Minibinder mutations against a Hymenobacter SPOR domain-containing protein

Target, a SPOR domain-containing protein from Hymenobacter: MRGFVLLMGVGRLLGPAGAAVAQQPGPPAATPFSRANIIRVQTAAPPDSVLAQLRQHLTARGYTIDSLDAARGLLTTRVVVPATRPAEQLKLRAVRGAFGWKITGLFTLEGPMRGSATAFPAQFLGLENAPAKTAFREVEALARAVPRGTLSYDRAKVSFGPFTKLEEALKAVW

Starting binder: MTVERAKELLREVFKKWYGSDWEFHMKIADDMVAELNDEEKVEVLEEIFQSNKELYKEVLKERGE

Backbone model:
């Protein structure tokens, strides 16, 4: 009878945003499922060792590191255009949290007129060669670079879509 | 709603937002939903065109809906 009792709680509840996760999160999914957009990695490896391995993986695959903050356990890339998908640009993010490491990605597409960019979360969605799933496979490859990691898959509601200004979408965190 | 209607609404929203690039973005959306069943297709397409409520309302108004 967990959540109901807390309805009468003192003003500990500041706002609803942080608790918008599904009412029953269930056990972590061991395999990707439709529209999964988060990969969590549990590991006993030290955070600095994880960051070193992730950085090595990213640079070997042609990414440019944007932020690396060992104290926060944070690693992000700049937007990169993969050689095989010139209309697609990828930005990856890894952050240490209470449940291990959370790894996400965002892809952008620029239309022929160059002023019509759109952004989507990398997610397990579409045909194997679709941009969202191709981007998700890059997130998954990064997650597998975590030493001795056990992967689980999750989905969160994201606050942006194709009609969000690109600069705002690039700042999105989920 | 039907997949056909969801795609029709998305097309109109993309035309307003992307102008002449609308077909490029529509193809991306089609590829994203291609392997989904009809219910899932509508869910994803709806999420996309409703991500800008103001624009979506404008499209509905122009269609008399």
């Amino acid at each position: 009878m967990r959540g109901f009792v807390l309805l009468m709680g003192v003003g500990r509840l500041l706002g609803p945003a942080g608790a918008a996760v599904a009412q029953q999160p269930g056990p972590p999914a061991a395999t990707p499922f439709s529209r999964a957009n988060i990969i969590r990695v549990q590991t006993a490896a030290p955070p600095d060792s994880v960051l070193a391995q992730l950085r090595q993986h990213l640079t070997a695959r042609g990414y440019t590191i944007d932020s690396l903050d060992a104290a926060r356990g944070l690693l992000t890339t700049r937007v990169v255009v993969p050689a095989t998908r010139p209309a697609e640009q990828l930005k990856l993010r890894a952050v240490r949290g209470a449940f291990g490491w959370k790894i996400t990605g965002l892809f952008t597409l620029e239309g022929p007129m160059r002023g019509s960019a759109t952004a989507f979360p990398a997610q397990f969605l579409g045909l194997e060669n679709a941009p969202a799933k191709t981007a998700f496979r890059e997130v998954e490859a990064l997650a597998r670079a975590v030493p001795r990691g056990t992967l689980s898959y999750d989905r969160a509601k994201v606050s942006f879509g194709p009609f969000t200004k690109l600069e705002e979408a690039l700042k999105a965190v989920w | 709603m039907t997949v056909e209607r969801a795609k029709e609404l998305l097309r109109e929203v993309f035309k307003k937002w992307y102008g002449s690039d609308w077909e490029f973005h529509m193809k991306i959306a089609d590829d994203m939903v291609a392997e989904l069943n009809d219910e899932e297709k509508v869910e994803v397409l709806e999420e996309i065109f409703q991500s800008n409520k103001e624009l979506y309302k404008e499209v509905l108004k122009e269609r008399g809906e």

All structures and binding outcomes here were computed predictions, and none was measured experimentally.

1. The binder bearing His25→Phe was predicted to underperform the starting design, which served as the first baseline. His25, in helix 2, had hydrogen-bonded to target Ser116 and rested against Thr118. Phenylalanine cannot make that bond, which may have mattered in this arrangement, but the candidate could not be placed reliably on the target.

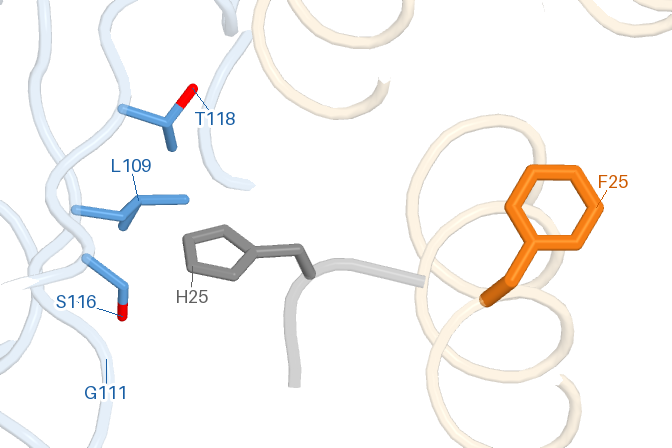
His25→Phe overlaid on the baseline pose near target Ser116 and Thr118, with the old side chain gray, the new one orange and target residues blue. Here and below, any dashes link polar atoms that lie close in one sampled model; the text follows the consensus of the predictions, so the two can differ.

2. The affinity of the Asp21→Pro, His25→Arg candidate was estimated to be lower than the baseline's. Binder loop residue Asp21 had hydrogen-bonded to target Ser116 and the Met113 backbone, which a proline side chain cannot do. No dependable binding geometry emerged, and neither mutation could be blamed alone.

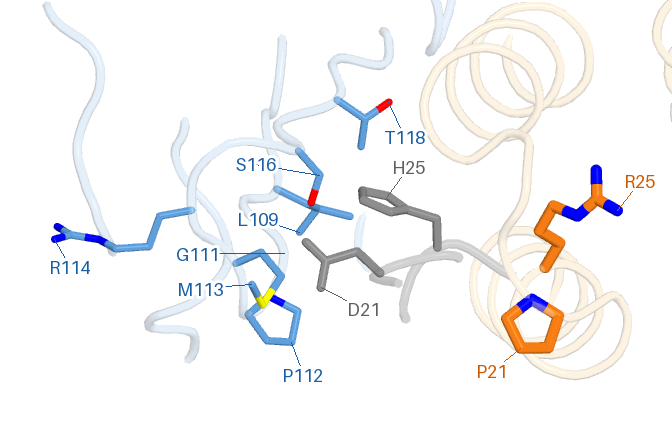
Asp21→Pro and His25→Arg overlaid on the baseline pose near target Met113, Ser116 and Thr118.

3. With Asp21→Gly and Ser51→Asn, the modelled grip loosened. Glycine removed a side chain that had lain along target Gly111, Pro112 and Met113, whereas binder Ser51, in helix 3, had only grazed target Pro162 and Phe163. A more flexible loop may have contributed, but the complex was too uncertain to tell.

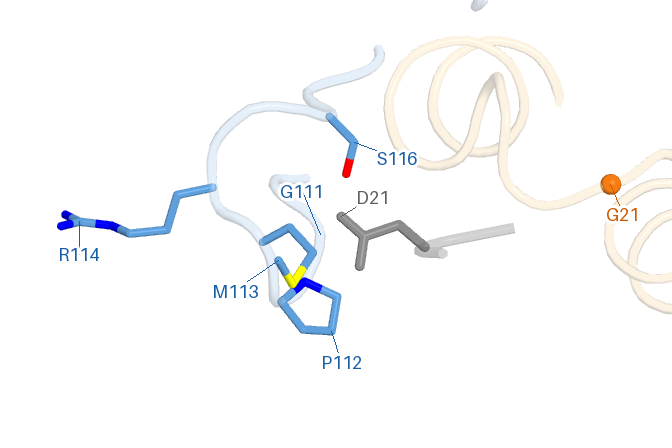
Asp21→Gly overlaid on the baseline pose near target Pro112, Met113 and Ser116.

4. The Phe14→Tyr binder was predicted to perform like the baseline, which was kept. In helix 1, tyrosine preserved the contact with target Phe163 and also reached Pro162. Binder Asp21 lost its bond to the target Met113 backbone, perhaps offsetting that gain.

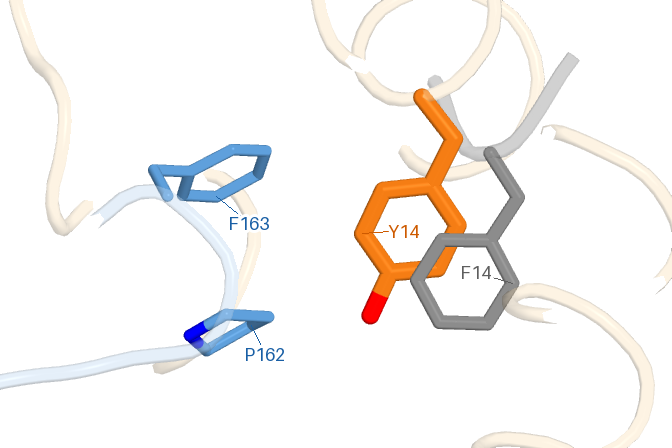
Phe14→Tyr beside target Pro162 and Phe163.

5. For Asp21→Lys with Asp30→Glu, estimated affinity rose, and both mutations entered the baseline. Lys21 gave up aspartate's hydrogen bonds and lay against target Glu110, whose opposite charge may have suited it. Binder His25 gained a bond to that glutamate's backbone and binder Tyr18 met target Pro112, while binder Phe24 withdrew from target Leu109 through Gly111. Position 30 made no consistent contact before or after, but its contribution was not isolated.

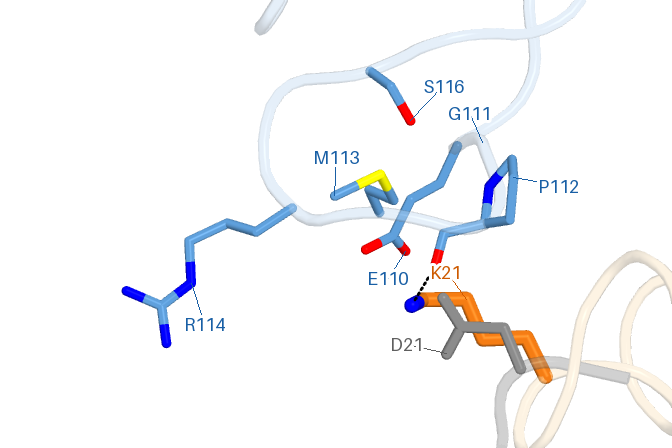
Asp21→Lys beside target Glu110, Pro112, Met113 and Ser116.

6. The binder bearing His25→Phe and Phe49→Leu was predicted to outperform the baseline by a wide margin, and replaced it. Phe25 kept histidine's contact with target Leu109, lost the Glu110 bond and reached Phe163. Binder Tyr18 and Ile28 also closed on target Phe163, while Leu49, in helix 3, lost its predecessor's glancing contact with it. A fuller nonpolar pocket around that ring may explain the gain. His25→Phe alone had fared poorly in candidate 1, so its effect apparently depended on Leu49 or the previously adopted pair.

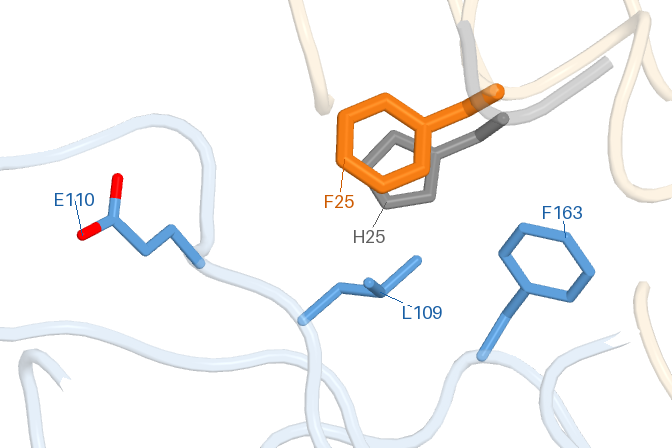
His25→Phe beside target Leu109, Glu110 and Phe163.

7. With Phe25→Asp and Ile48→Ser, the computed grip neither tightened nor loosened, and the baseline stood. Both smaller, polar residues still touched target Phe163, although position 48, in helix 3, lost target Pro162 and binder Tyr18 lost its bond to target Thr118. In this combination, at least, neither large hydrophobic side chain seemed essential.

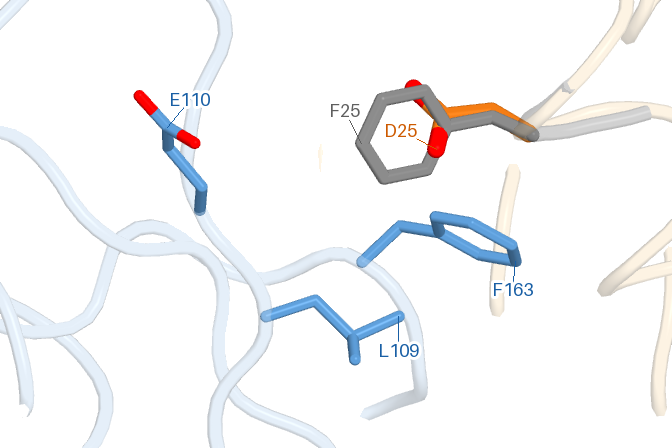
Phe25→Asp beside target Leu109, Glu110 and Phe163.

8. The affinity of the Ile28→Arg, Asp31→Ser candidate was estimated to be far below the baseline's. In helix 2, Ile28 had nestled among target Phe120, Pro131 and Phe163, and Asp31 had shared a backbone hydrogen bond with target Leu127. Placing a charge in that nonpolar cluster was a plausible cause, though the mutations came together and yielded no trustworthy complex.

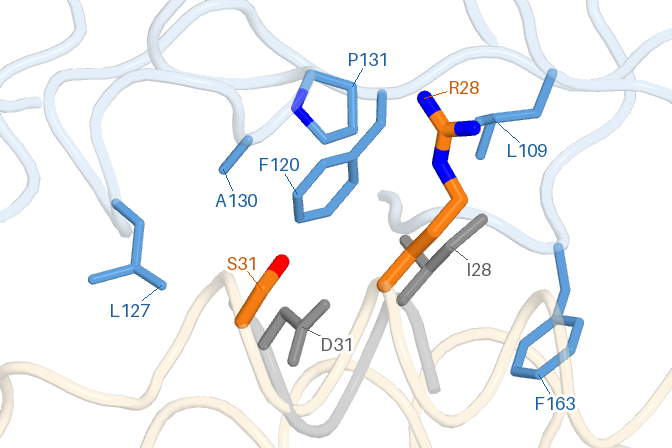
Ile28→Arg and Asp31→Ser beside target Phe120, Leu127, Pro131 and Phe163.

9. Phe14→Ile loosened the predicted grip sharply. Isoleucine still touched target Phe163, but binder Phe25, Ile28 and Ala29 all lost that ring as Leu10 and Val13 picked it up. The shorter, branched side chain apparently let the ring settle toward helix 1 at the expense of helix 2.

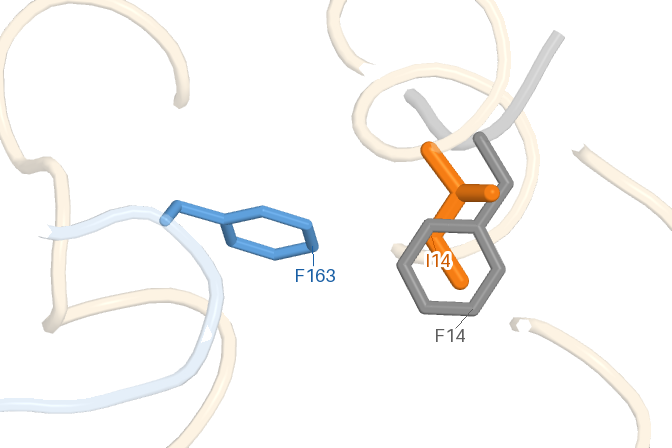
Phe14→Ile beside target Phe163.

10. The binder carrying Ala29→Val and Glu35→His was predicted to fall far short of the baseline. Ala29, in helix 2, had touched target Phe163 and valine did not, while loop position 35 stayed against target Leu127. The binder shifted, and its Tyr18 lost contacts with target Pro112, Thr118 and Phe163. Valine may have crowded the pocket, although His35 could also have contributed.

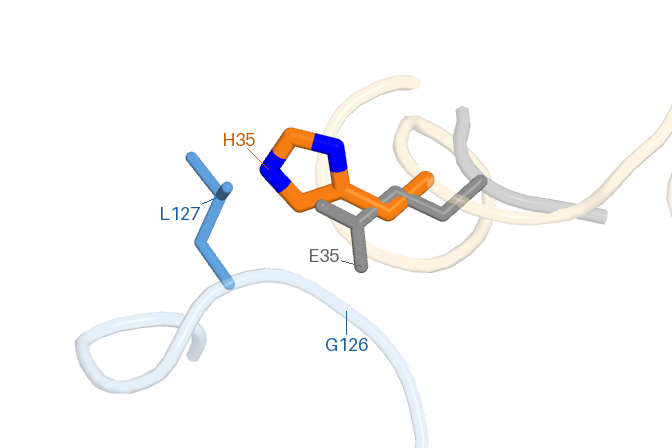
Glu35→His beside target Gly126 and Leu127.

11. With Leu36→Tyr and Val44→Tyr, estimated affinity was much lower than the baseline's. Both positions, in the binder's loop and helix 3 respectively, kept touching target Leu125, and the tyrosines added hydrogen bonds to target Ser34 and Gln123. However, binder Asp31, Met32 and Ser51 lost their respective contacts with target Leu127, Pro162 and Thr164. The bulky rings may have disturbed more than their new bonds repaid.

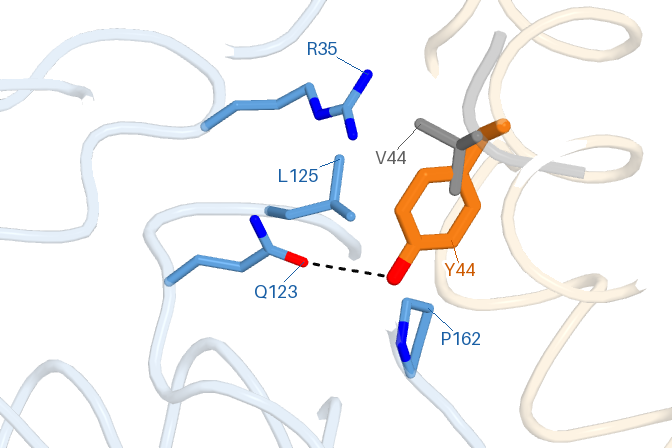
Val44→Tyr beside target Arg35, Gln123, Leu125 and Pro162.

12. Phe14→Tyr, retried on the current baseline, greatly loosened the modelled grip. Tyrosine stayed on target Phe163, but the binder moved, and its Tyr18 and Phe25 came off that ring. The hydroxyl tolerated in candidate 4 may have been harder to accommodate in the more enclosed pocket.

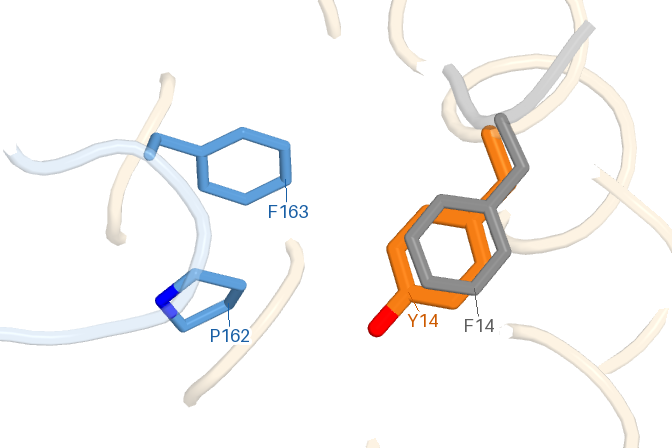
Phe14→Tyr beside target Phe163.

13. The Leu36→Met binder was predicted to underperform the baseline. Methionine retained the contact with target Leu125 and added one with Arg35, so the contacts did not explain the decline. Leucine's compact, branched shape may simply have fitted better.

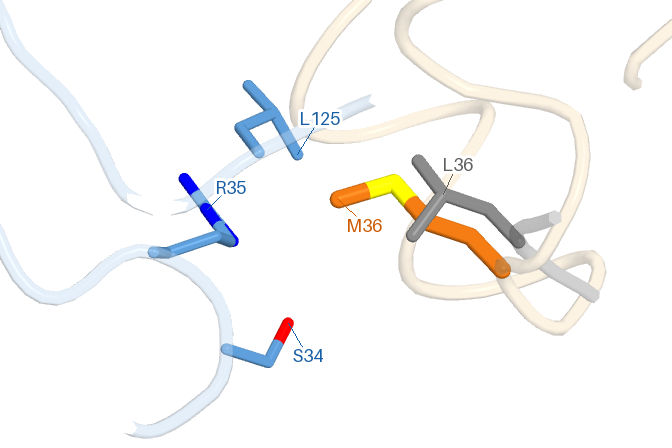
Leu36→Met beside target Ser34, Arg35 and Leu125.

14. The Trp17→Arg candidate's affinity was estimated to exceed the baseline's, and the mutation was carried forward. Tryptophan, in helix 1, had leaned on target Pro112 and Lys165. Arginine instead hydrogen-bonded to target Thr118 and the Phe163 backbone, and binder Lys21 took up contact with target Pro112. A long hydrogen-bond donor seemed to suit this polar edge of the site better than a bulky ring.

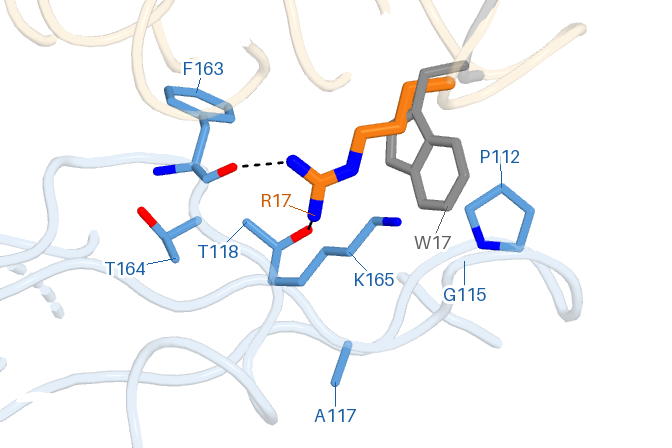
Trp17→Arg beside target Pro112, Thr118, Phe163 and Lys165.

15. Phe14→Tyr, now alongside Arg17, left the predicted grip much looser. Tyrosine still rested on target Phe163, and no change in contacts accounted for the loss. A cost for burying the hydroxyl would fit both this result and its earlier tolerance in a less enclosed pocket.

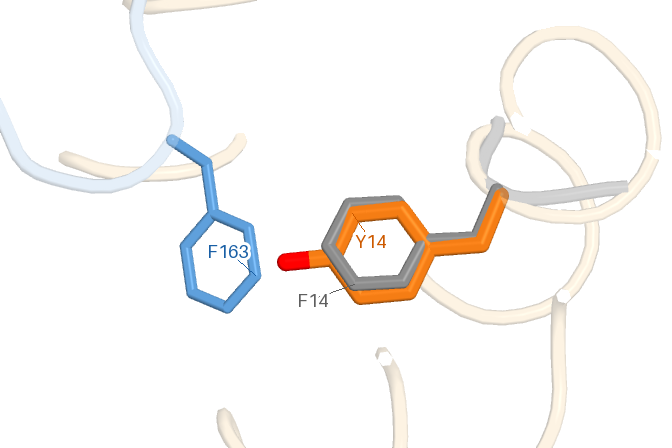
Phe14→Tyr beside target Phe163.

16. The binder bearing Phe24→Met and Glu47→Trp was predicted to roughly match the baseline and was not adopted. Position 24, in helix 2, had no lasting target contact either way. In helix 3, Trp47 exchanged a salt bridge with target Arg35 for packing against Gln123, Val158, Gly161 and Pro162, while binder Ser51 lost its bond to target Thr164. The added packing may have balanced the polar losses.

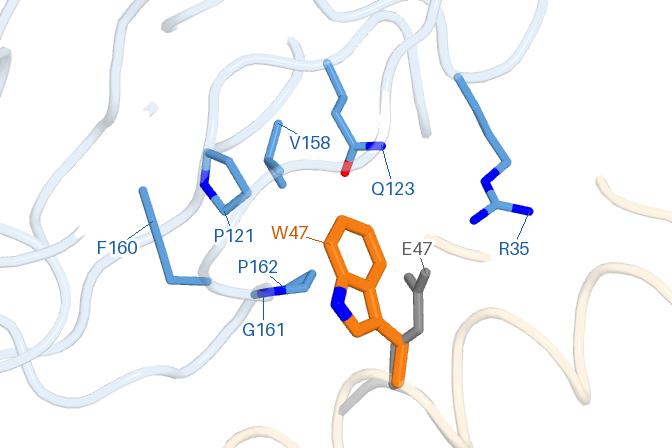
Glu47→Trp beside target Arg35, Gln123, Val158, Gly161 and Pro162.

17. For Tyr18→Asn with Lys21→Tyr, estimated affinity was far lower than the baseline's. Tyr18, in helix 1, had spanned target Pro112 and Phe163 while bonding to Thr118, whereas asparagine only brushed Met113. Binder Tyr21 kept target Pro112 and traded Phe4 for Met113. Farther away, binder Met32 lost its backbone bond to target Gly126. Losing the reach of Tyr18 was a likely cause, though the two mutations were not separated.

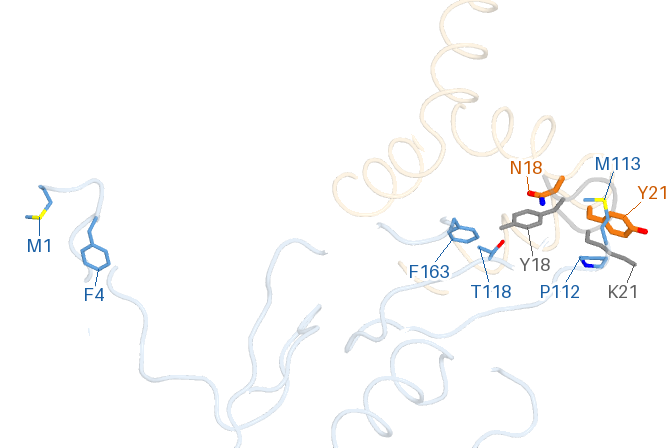
Tyr18→Asn and Lys21→Tyr beside target Phe4, Pro112, Met113, Thr118 and Phe163.

The best design overall was candidate 14, which carried Trp17→Arg, Asp21→Lys, His25→Phe, Asp30→Glu and Phe49→Leu. It was predicted to bind far better than the start, with a confidently modelled interface.

Final binder: MTVERAKELLREVFKKRYGSKWEFFMKIAEDMVAELNDEEKVEVLEEILQSNKELYKEVLKERGE

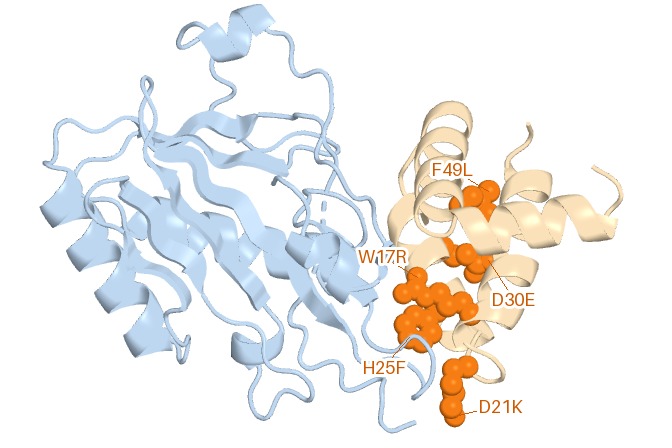
The final complex, with the target pale blue, the binder pale orange and side chains that differ from the start as orange spheres.

The predictions favored a largely nonpolar pocket around target Phe163, formed by binder Phe14, Tyr18, Phe25, Ile28, Ala29 and Ile48. Single mutations gave the clearest preferences: phenylalanine over isoleucine or, in the later baselines, tyrosine at binder position 14, hydrogen-bonding arginine over tryptophan at 17, and leucine over methionine at 36, against target Leu125. Paired mutations more tentatively supported tyrosine at binder position 18, lysine at 21, a hydrophobic residue at 28 and a small one at 29. Positions 25 and 48 jointly tolerated smaller polar residues.

Around that pocket, binder Met32 covered target Phe120, Leu125 and Pro162, and binder Ser51 and Asn52 hydrogen-bonded to the target's Pro162 to Thr164 stretch. Binder Glu43 and Glu47 paired with target Arg35, although the Glu47 bridge appeared replaceable by packing. Changes to avoid, judging only from pairs, included proline or glycine at binder position 21, a short side chain at 18, arginine at 28 and bulky rings at 36 and 44. Extra contacts alone did not ensure better predicted binding.